User: The target is a PIN domain-containing protein from Imperialibacter.

Target sequence: MKIIVDTNIVFIGILNSSGNIGRLLIHSKAILEFYSSEYLFVEIESHFPKLLTLTNLGSDELSELIATVTSDITFLSDSFLSNSSLKSAYDIVKDIDADDLLFVAMASNVPDAKLWTGDKKLYGGLLKKGVSNVITTADLLTYLNKRSAE

Starting binder sequence: SEEEIEENEELIEDSVEAMEGYAEEFESDEEEDEGNPEARERNKKAFEKVIAFLKYRMGNAFKEIARLLQ

Expert: All structures and binding effects here are computed predictions, not measurements.

User: The first trial mutates the binder's aspartate 14 to proline and phenylalanine 53 to tyrosine. What happens?

Expert: Predicted binding is sharply reduced, and no reliable complex emerges. Phe53, on the binder's second helix, originally rests against the target's Tyr39, Asp78, Leu81, Leu86 and Leu102. A hydroxyl may suit this largely nonpolar patch poorly, while proline could disrupt the first helix. Either could be responsible.

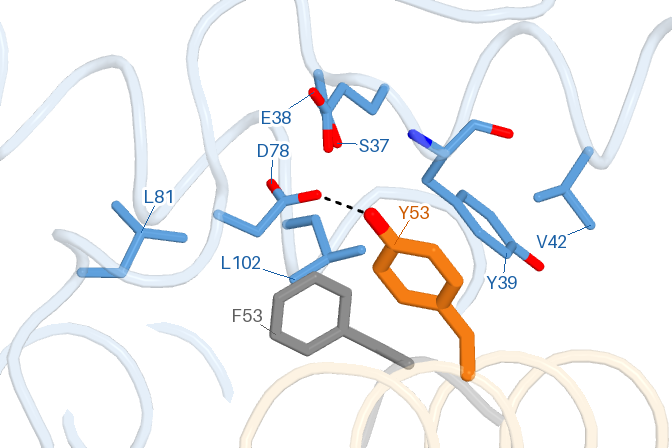
Phenylalanine 53 to tyrosine near the target's Tyr39, Leu81 and Leu102, with the old side chain gray, the new one orange and target residues blue. Each close-up shows one of several predicted models, with close polar atoms joined by dashes; the description keeps to bonds found in a majority of the models.

User: What about alanine 23 to arginine with asparagine 43 to histidine?

Expert: The pair is predicted to improve binding and is carried forward. Like the asparagine, His43 lies against the target's Lys94, but it adds a hydrogen bond to Asp95. That may explain the gain, although the binder's Arg42 loosens its contact with the same aspartate. Position 23 has no stable target contact before or after.

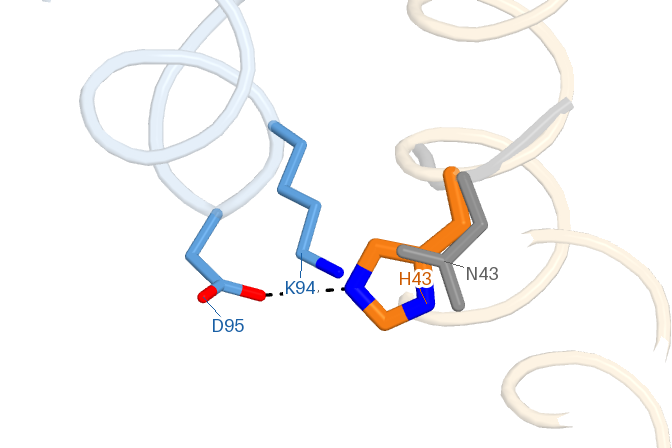
Asparagine 43 to histidine beside the target's Lys94 and Asp95.

User: Next, arginine 42 to tyrosine, lysine 45 to leucine, alanine 46 to methionine and arginine 57 to lysine?

Expert: The predicted effect is strongly negative, with no dependable binding arrangement. Leucine cannot replace Lys45's salt bridges to the target's Asp97 and Asp99, and methionine may crowd the space Ala46 occupies against the target's Tyr90 and Lys94. The individual effects cannot be separated.

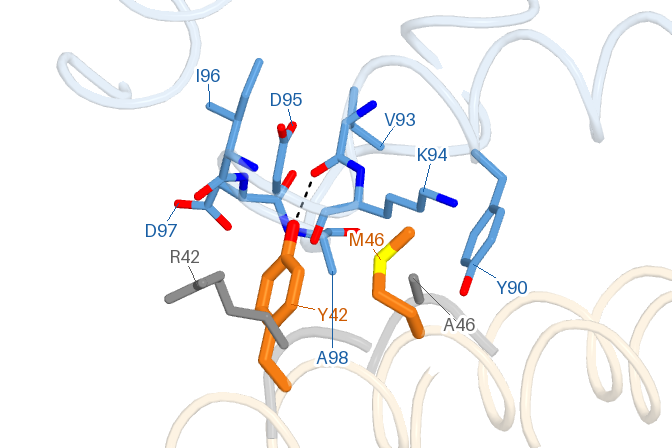
Arginine 42 to tyrosine and alanine 46 to methionine near the target's Tyr90, Lys94 and Asp95.

User: How do serine 15 to aspartate, arginine 42 to lysine and methionine 58 to isoleucine fare?

Expert: Predicted binding is improved, and all three are kept. Asp15 accepts a hydrogen bond from the target's Asn83, where serine had no lasting contact. Lys42 settles against the target's Ile96, which arginine only grazed, and the binder's Arg57 gains a hydrogen bond to the backbone of the target's Asp78. Position 58 stays off the interface. Several small gains may be adding up.

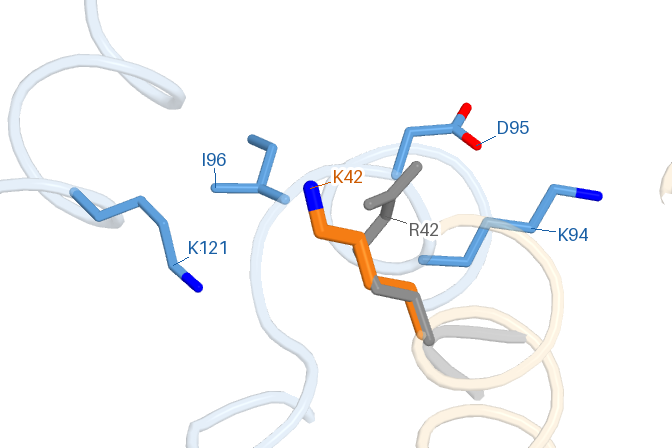
Arginine 42 to lysine near the target's Asp95 and Ile96.

User: And serine 28 to alanine with glutamate 64 to alanine?

Expert: Predicted binding is essentially unchanged, so neither is kept. Neither position holds a contact with the target before or after mutation.

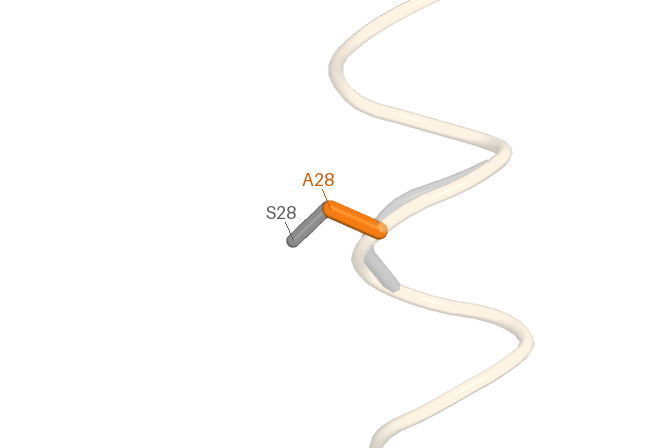
Serine 28 to alanine, with no target residue close enough to show.

User: What do aspartate 15 to histidine and tyrosine 22 to methionine do?

Expert: They are predicted to impair binding severely. His15 still hydrogen bonds to the target's Asn83. Met22 still touches the target's Lys87 and Tyr90, but lacks the hydroxyl that tyrosine offers to the Lys87 backbone. Losing that bond and the ring is a plausible cause, though unproven, and new contacts elsewhere do not appear to compensate.

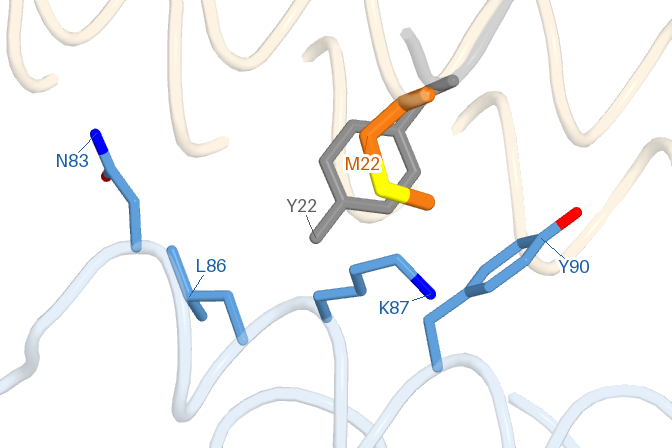
Tyrosine 22 to methionine beside the target's Lys87 and Tyr90.

User: Now alanine 39 to methionine, glutamate 41 to alanine, valine 50 to isoleucine and phenylalanine 62 to lysine?

Expert: The predicted effect is positive, making this the best design so far. Valine touched only the target's Tyr90, whereas Ile50, one carbon larger, also reaches Leu86 and Leu101, probably filling that hydrophobic surface better. The binder's Met39 gains contact with the target's Asp95, although His43 loses its hydrogen bond there. Positions 41 and 62 make no steady contacts. No single mutation can take the credit.

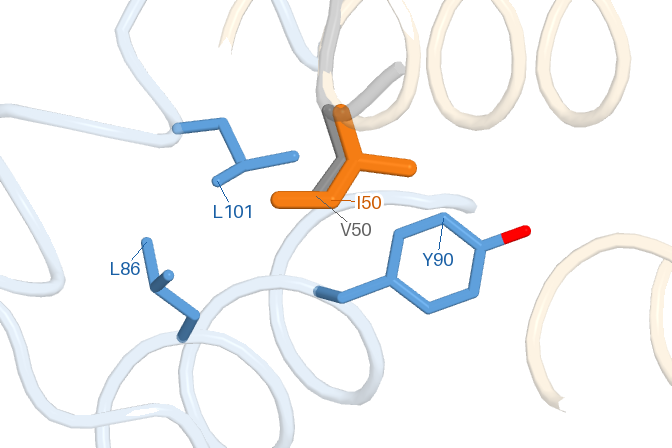
Valine 50 to isoleucine among the target's Leu86, Tyr90 and Leu101.

User: What follows from leucine 11 to asparagine, phenylalanine 53 to alanine and leucine 54 to phenylalanine?

Expert: Predicted binding is reduced. Ala53 retains only the target's Leu102 from the broad patch the ring covered, and Phe54's new packing against the target's Leu86 seems a poor substitute. Asn11 also loses leucine's contact with the target's Ser79, and the binder's Asp15 and Lys49 each lose a polar interaction.

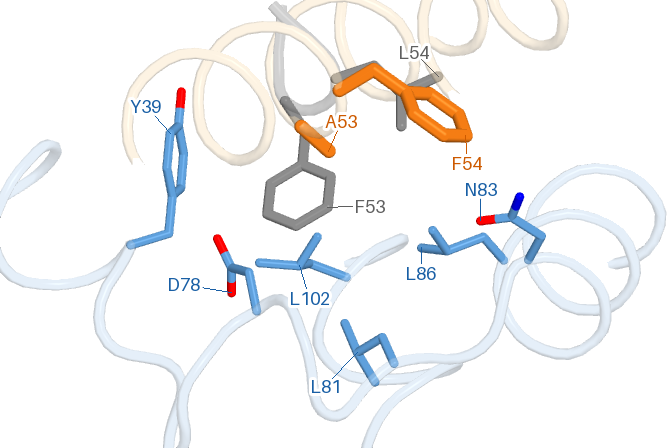
Phenylalanine 53 to alanine and leucine 54 to phenylalanine near the target's Tyr39, Leu86 and Leu102.

User: How about isoleucine 50 to leucine with arginine 57 to alanine?

Expert: This trial is predicted to impair binding. Leu50 keeps the same target neighbors as isoleucine, so suspicion falls on position 57. Arginine's long, branched tip donates hydrogen bonds to the target's Asn83 and to the backbone at Asp78 and Leu81. Alanine merely touches Asp78.

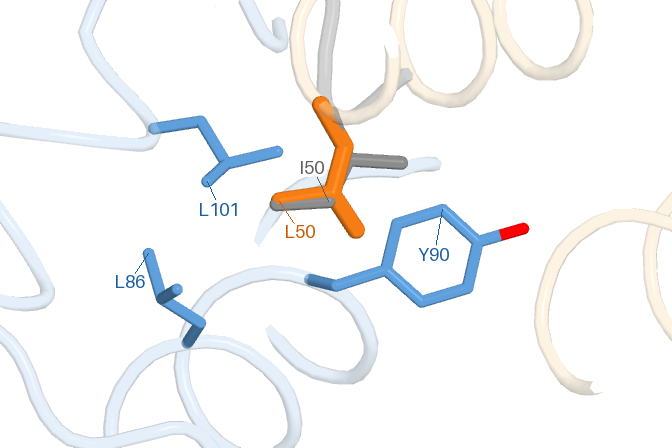
Isoleucine 50 to leucine among the target's Leu86, Tyr90 and Leu101.

User: What about aspartate 33 to histidine and glutamate 48 to aspartate?

Expert: Predicted binding stays about the same, and neither is adopted. Both positions remain without firm target contacts. The binder's Lys42 slips off the target's Ile96, suggesting that this contact is dispensable.

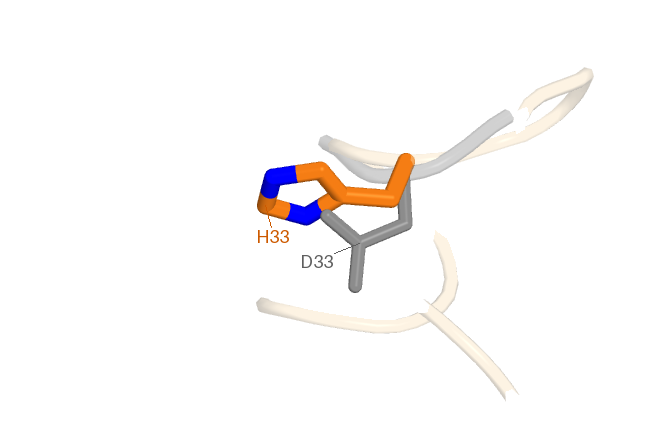
Aspartate 33 to histidine, with no target residue near enough to draw.

User: Then lysine 49 to asparagine, tyrosine 56 to asparagine and arginine 57 to lysine?

Expert: The predicted effect is negative. Asn49 hydrogen bonds to the backbone of the target's Ala98, but gives up lysine's salt bridge to Glu43 and contacts with Asp99. Asn56 keeps the target's Tyr39 while losing Val42 and Asp78. Lys57 retains a positive charge but none of arginine's hydrogen bonds, hinting that charge alone is insufficient there.

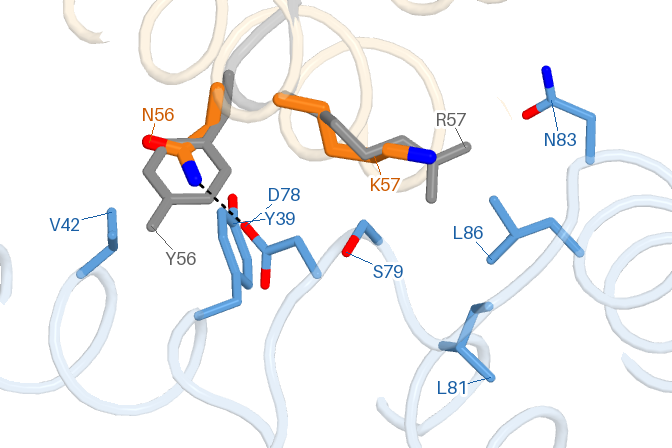
Arginine 57 to lysine and tyrosine 56 to asparagine near the target's Tyr39, Val42 and Asp78.

User: What happens with tyrosine 22 to isoleucine, methionine 39 to phenylalanine, phenylalanine 53 to glutamine and arginine 57 to asparagine?

Expert: Predicted binding is greatly reduced, and the binder has no trustworthy placement. Isoleucine cannot make Tyr22's hydrogen bond, glutamine brings a polar group to Phe53's nonpolar patch, and asparagine is probably too short to reach Arg57's partners. These are inferences from the earlier contacts.

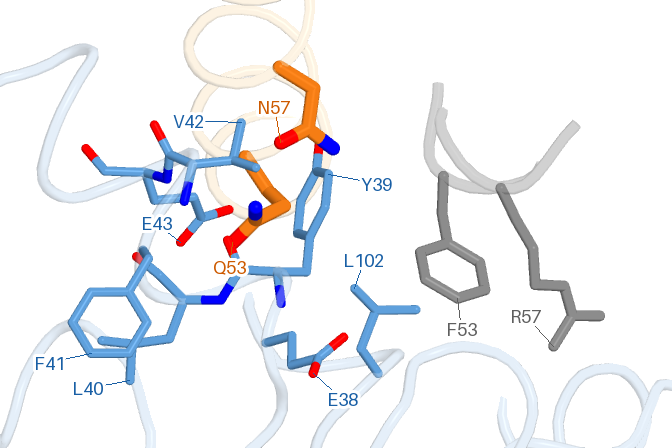
Arginine 57 to asparagine and phenylalanine 53 to glutamine, overlaid on the earlier design's pose, near the target's Tyr39, Val42 and Leu102.

User: And tyrosine 22 to glutamine, isoleucine 50 to glutamine, tyrosine 56 to tryptophan and arginine 57 to tyrosine?

Expert: The predicted effect is heavily negative, leaving no credible complex to inspect. The glutamines replace side chains that flank the target's Tyr90, probably weakening nonpolar packing. The rings at binder positions 56 and 57 may fit poorly around the target's Asp78, and tyrosine is unlikely to reproduce arginine's hydrogen bonding.

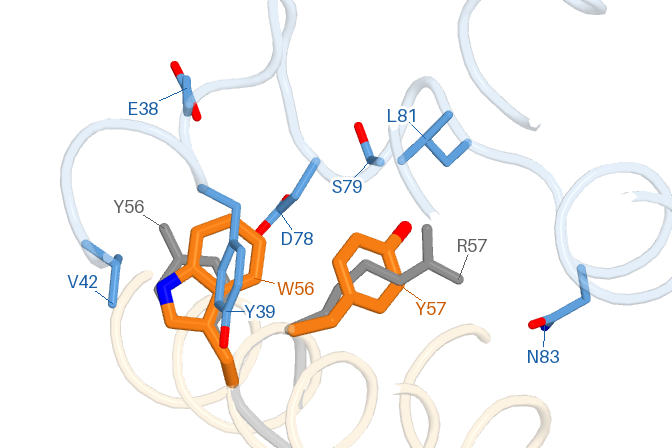
Arginine 57 to tyrosine and tyrosine 56 to tryptophan, overlaid on the earlier design's pose, near the target's Tyr39, Asp78 and Asn83.

User: What of aspartate 15 to glutamate, tyrosine 22 to methionine, glutamate 25 to proline and phenylalanine 47 to tyrosine?

Expert: Together they are predicted to impair binding greatly. Glu15 only brushes the target's Asn83, and Met22 again lacks the backbone hydrogen bond. Pro25 forfeits glutamate's salt bridges to the target's Lys87 and Lys94 and may distort the first helix. Position 47 only skims the target's Tyr90 with either ring.

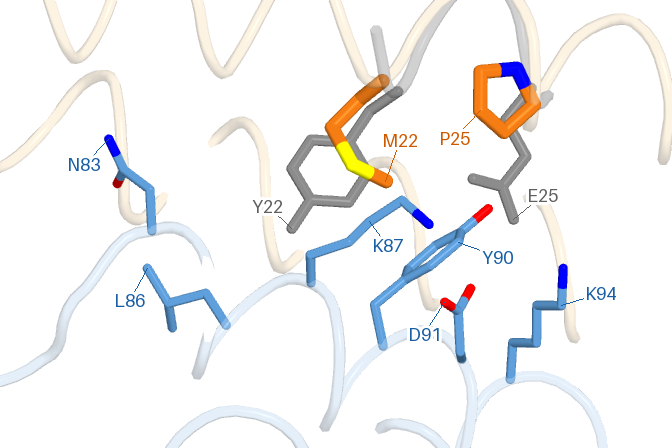
Tyrosine 22 to methionine and glutamate 25 to proline near the target's Lys87, Tyr90 and Lys94.

User: How do glutamate 25 to aspartate and asparagine 60 to alanine compare?

Expert: Predicted binding is about level with the best design so far, which stays in place. The shorter Asp25 keeps the salt bridge to the target's Lys87, loses the one to Lys94, and remains near the like-charged Asp91. Ala60 drops asparagine's hydrogen bond to the target's Asp78. Neither lost interaction appears essential.

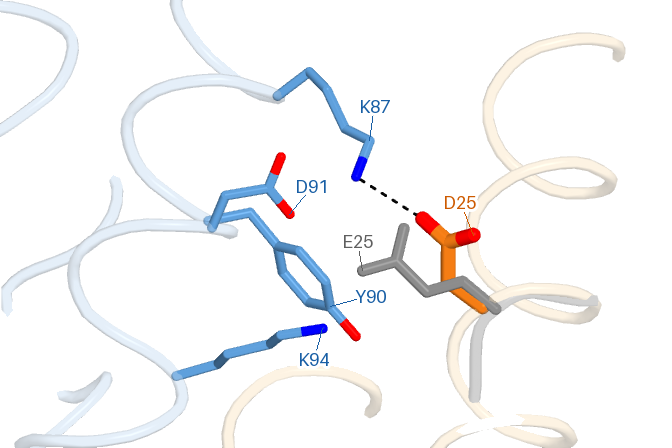
Glutamate 25 to aspartate near the target's Lys87, Asp91 and Lys94.

User: Next, alanine 46 to leucine, lysine 49 to tyrosine, isoleucine 50 to glutamine and leucine 54 to isoleucine?

Expert: Predicted binding is much reduced. Leu46 adds contacts with the target's Val93 and Leu101, and Tyr49 reaches Leu101 and Leu102, but trades lysine's salt bridge with Glu43 for a hydrogen bond. Polar Gln50 loses the target's Leu86, and Ile54 has no stable contact. The binder's Met39 and Lys42 also let go of the target, so the added bulk may be shifting the helix.

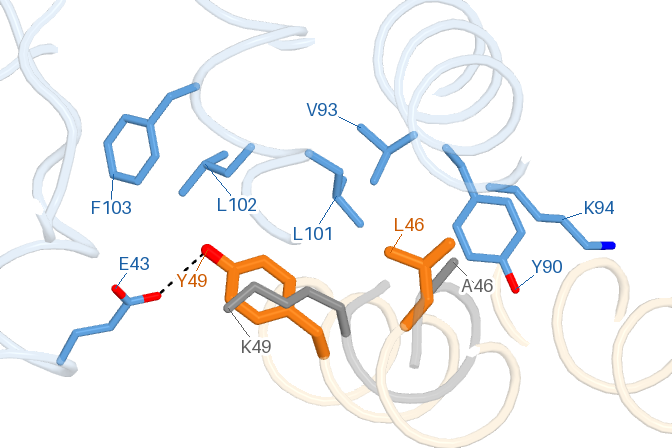
Lysine 49 to tyrosine and alanine 46 to leucine near the target's Glu43, Tyr90 and Leu101.

User: What about methionine 39 to histidine, histidine 43 to tyrosine and asparagine 60 to leucine?

Expert: The predicted effect is negative. His39 loses methionine's contact with the target's Asp95, though Tyr43 now lies against both Lys94 and Asp95. Leu60 loses the hydrogen bond to the target's Asp78, but that loss was tolerated with alanine. The binder's Phe53 and Tyr56 also shed some packing. The contacts point to no clear cause.

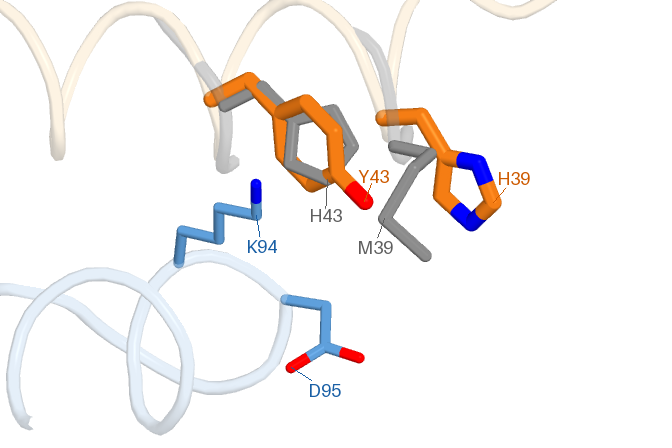
Histidine 43 to tyrosine and methionine 39 to histidine near the target's Lys94 and Asp95.

User: And glutamate 25 to aspartate with phenylalanine 47 to tyrosine?

Expert: Predicted binding is effectively unchanged, so neither is retained. Asp25 again pairs with the target's Lys87 but not Lys94, and Tyr47, like phenylalanine, hardly reaches the target's Tyr90. This suggests that the tyrosine was not behind the earlier large loss that included it.

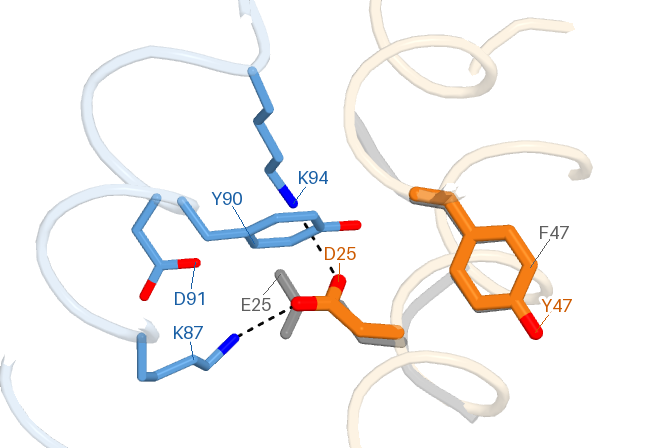
Glutamate 25 to aspartate and phenylalanine 47 to tyrosine near the target's Lys87, Tyr90 and Lys94.

User: Which design is best overall, and what does this target want?

Expert: The best comes from the seventh trial and carries Asp15, Arg23, Met39, Ala41, Lys42, His43, Ile50, Ile58 and Lys62. Its predicted binding is greatly improved over the start, with a confidently modelled interface.

Final binder sequence: SEEEIEENEELIEDDVEAMEGYREEFESDEEEDEGNPEMRAKHKKAFEKIIAFLKYRIGNAKKEIARLLQ

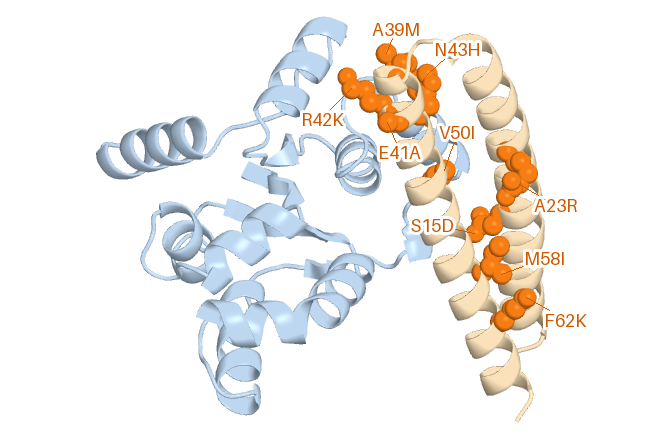
The final complex, with the target pale blue, the binder pale orange and side chains that differ from the start as orange spheres.

Because mutations come in groups, each position's role is inferred. The predictions favor a hydrophobic center on the binder's second helix: Phe53 over the target's Tyr39, Leu81, Leu86 and Leu102, Ile50 against Leu86, Tyr90 and Leu101, and Tyr56 beside Tyr39 and Val42. A small residue suits binder position 46.

Around that center, they favor specific polar partners. The binder's Arg57 donates hydrogen bonds around the target's Asp78, Leu81 and Asn83, and its Lys45 and Lys49 meet the target's acidic Asp97, Asp99 and Glu43. On the first helix, Tyr22 supplies a ring and a hydroxyl to the target's Lys87, Asp15 pairs with the target's Asn83, and acids at 25 and 29 face the target's Lys87 and Lys94.

Binder position 25 tolerates either acid, and position 60 tolerates alanine. The predictions argue against prolines in the first helix, small or polar replacements at 50 and 53, extra bulk at 46, losing the positive charges at 45 and 49, and replacing Tyr22 or Arg57.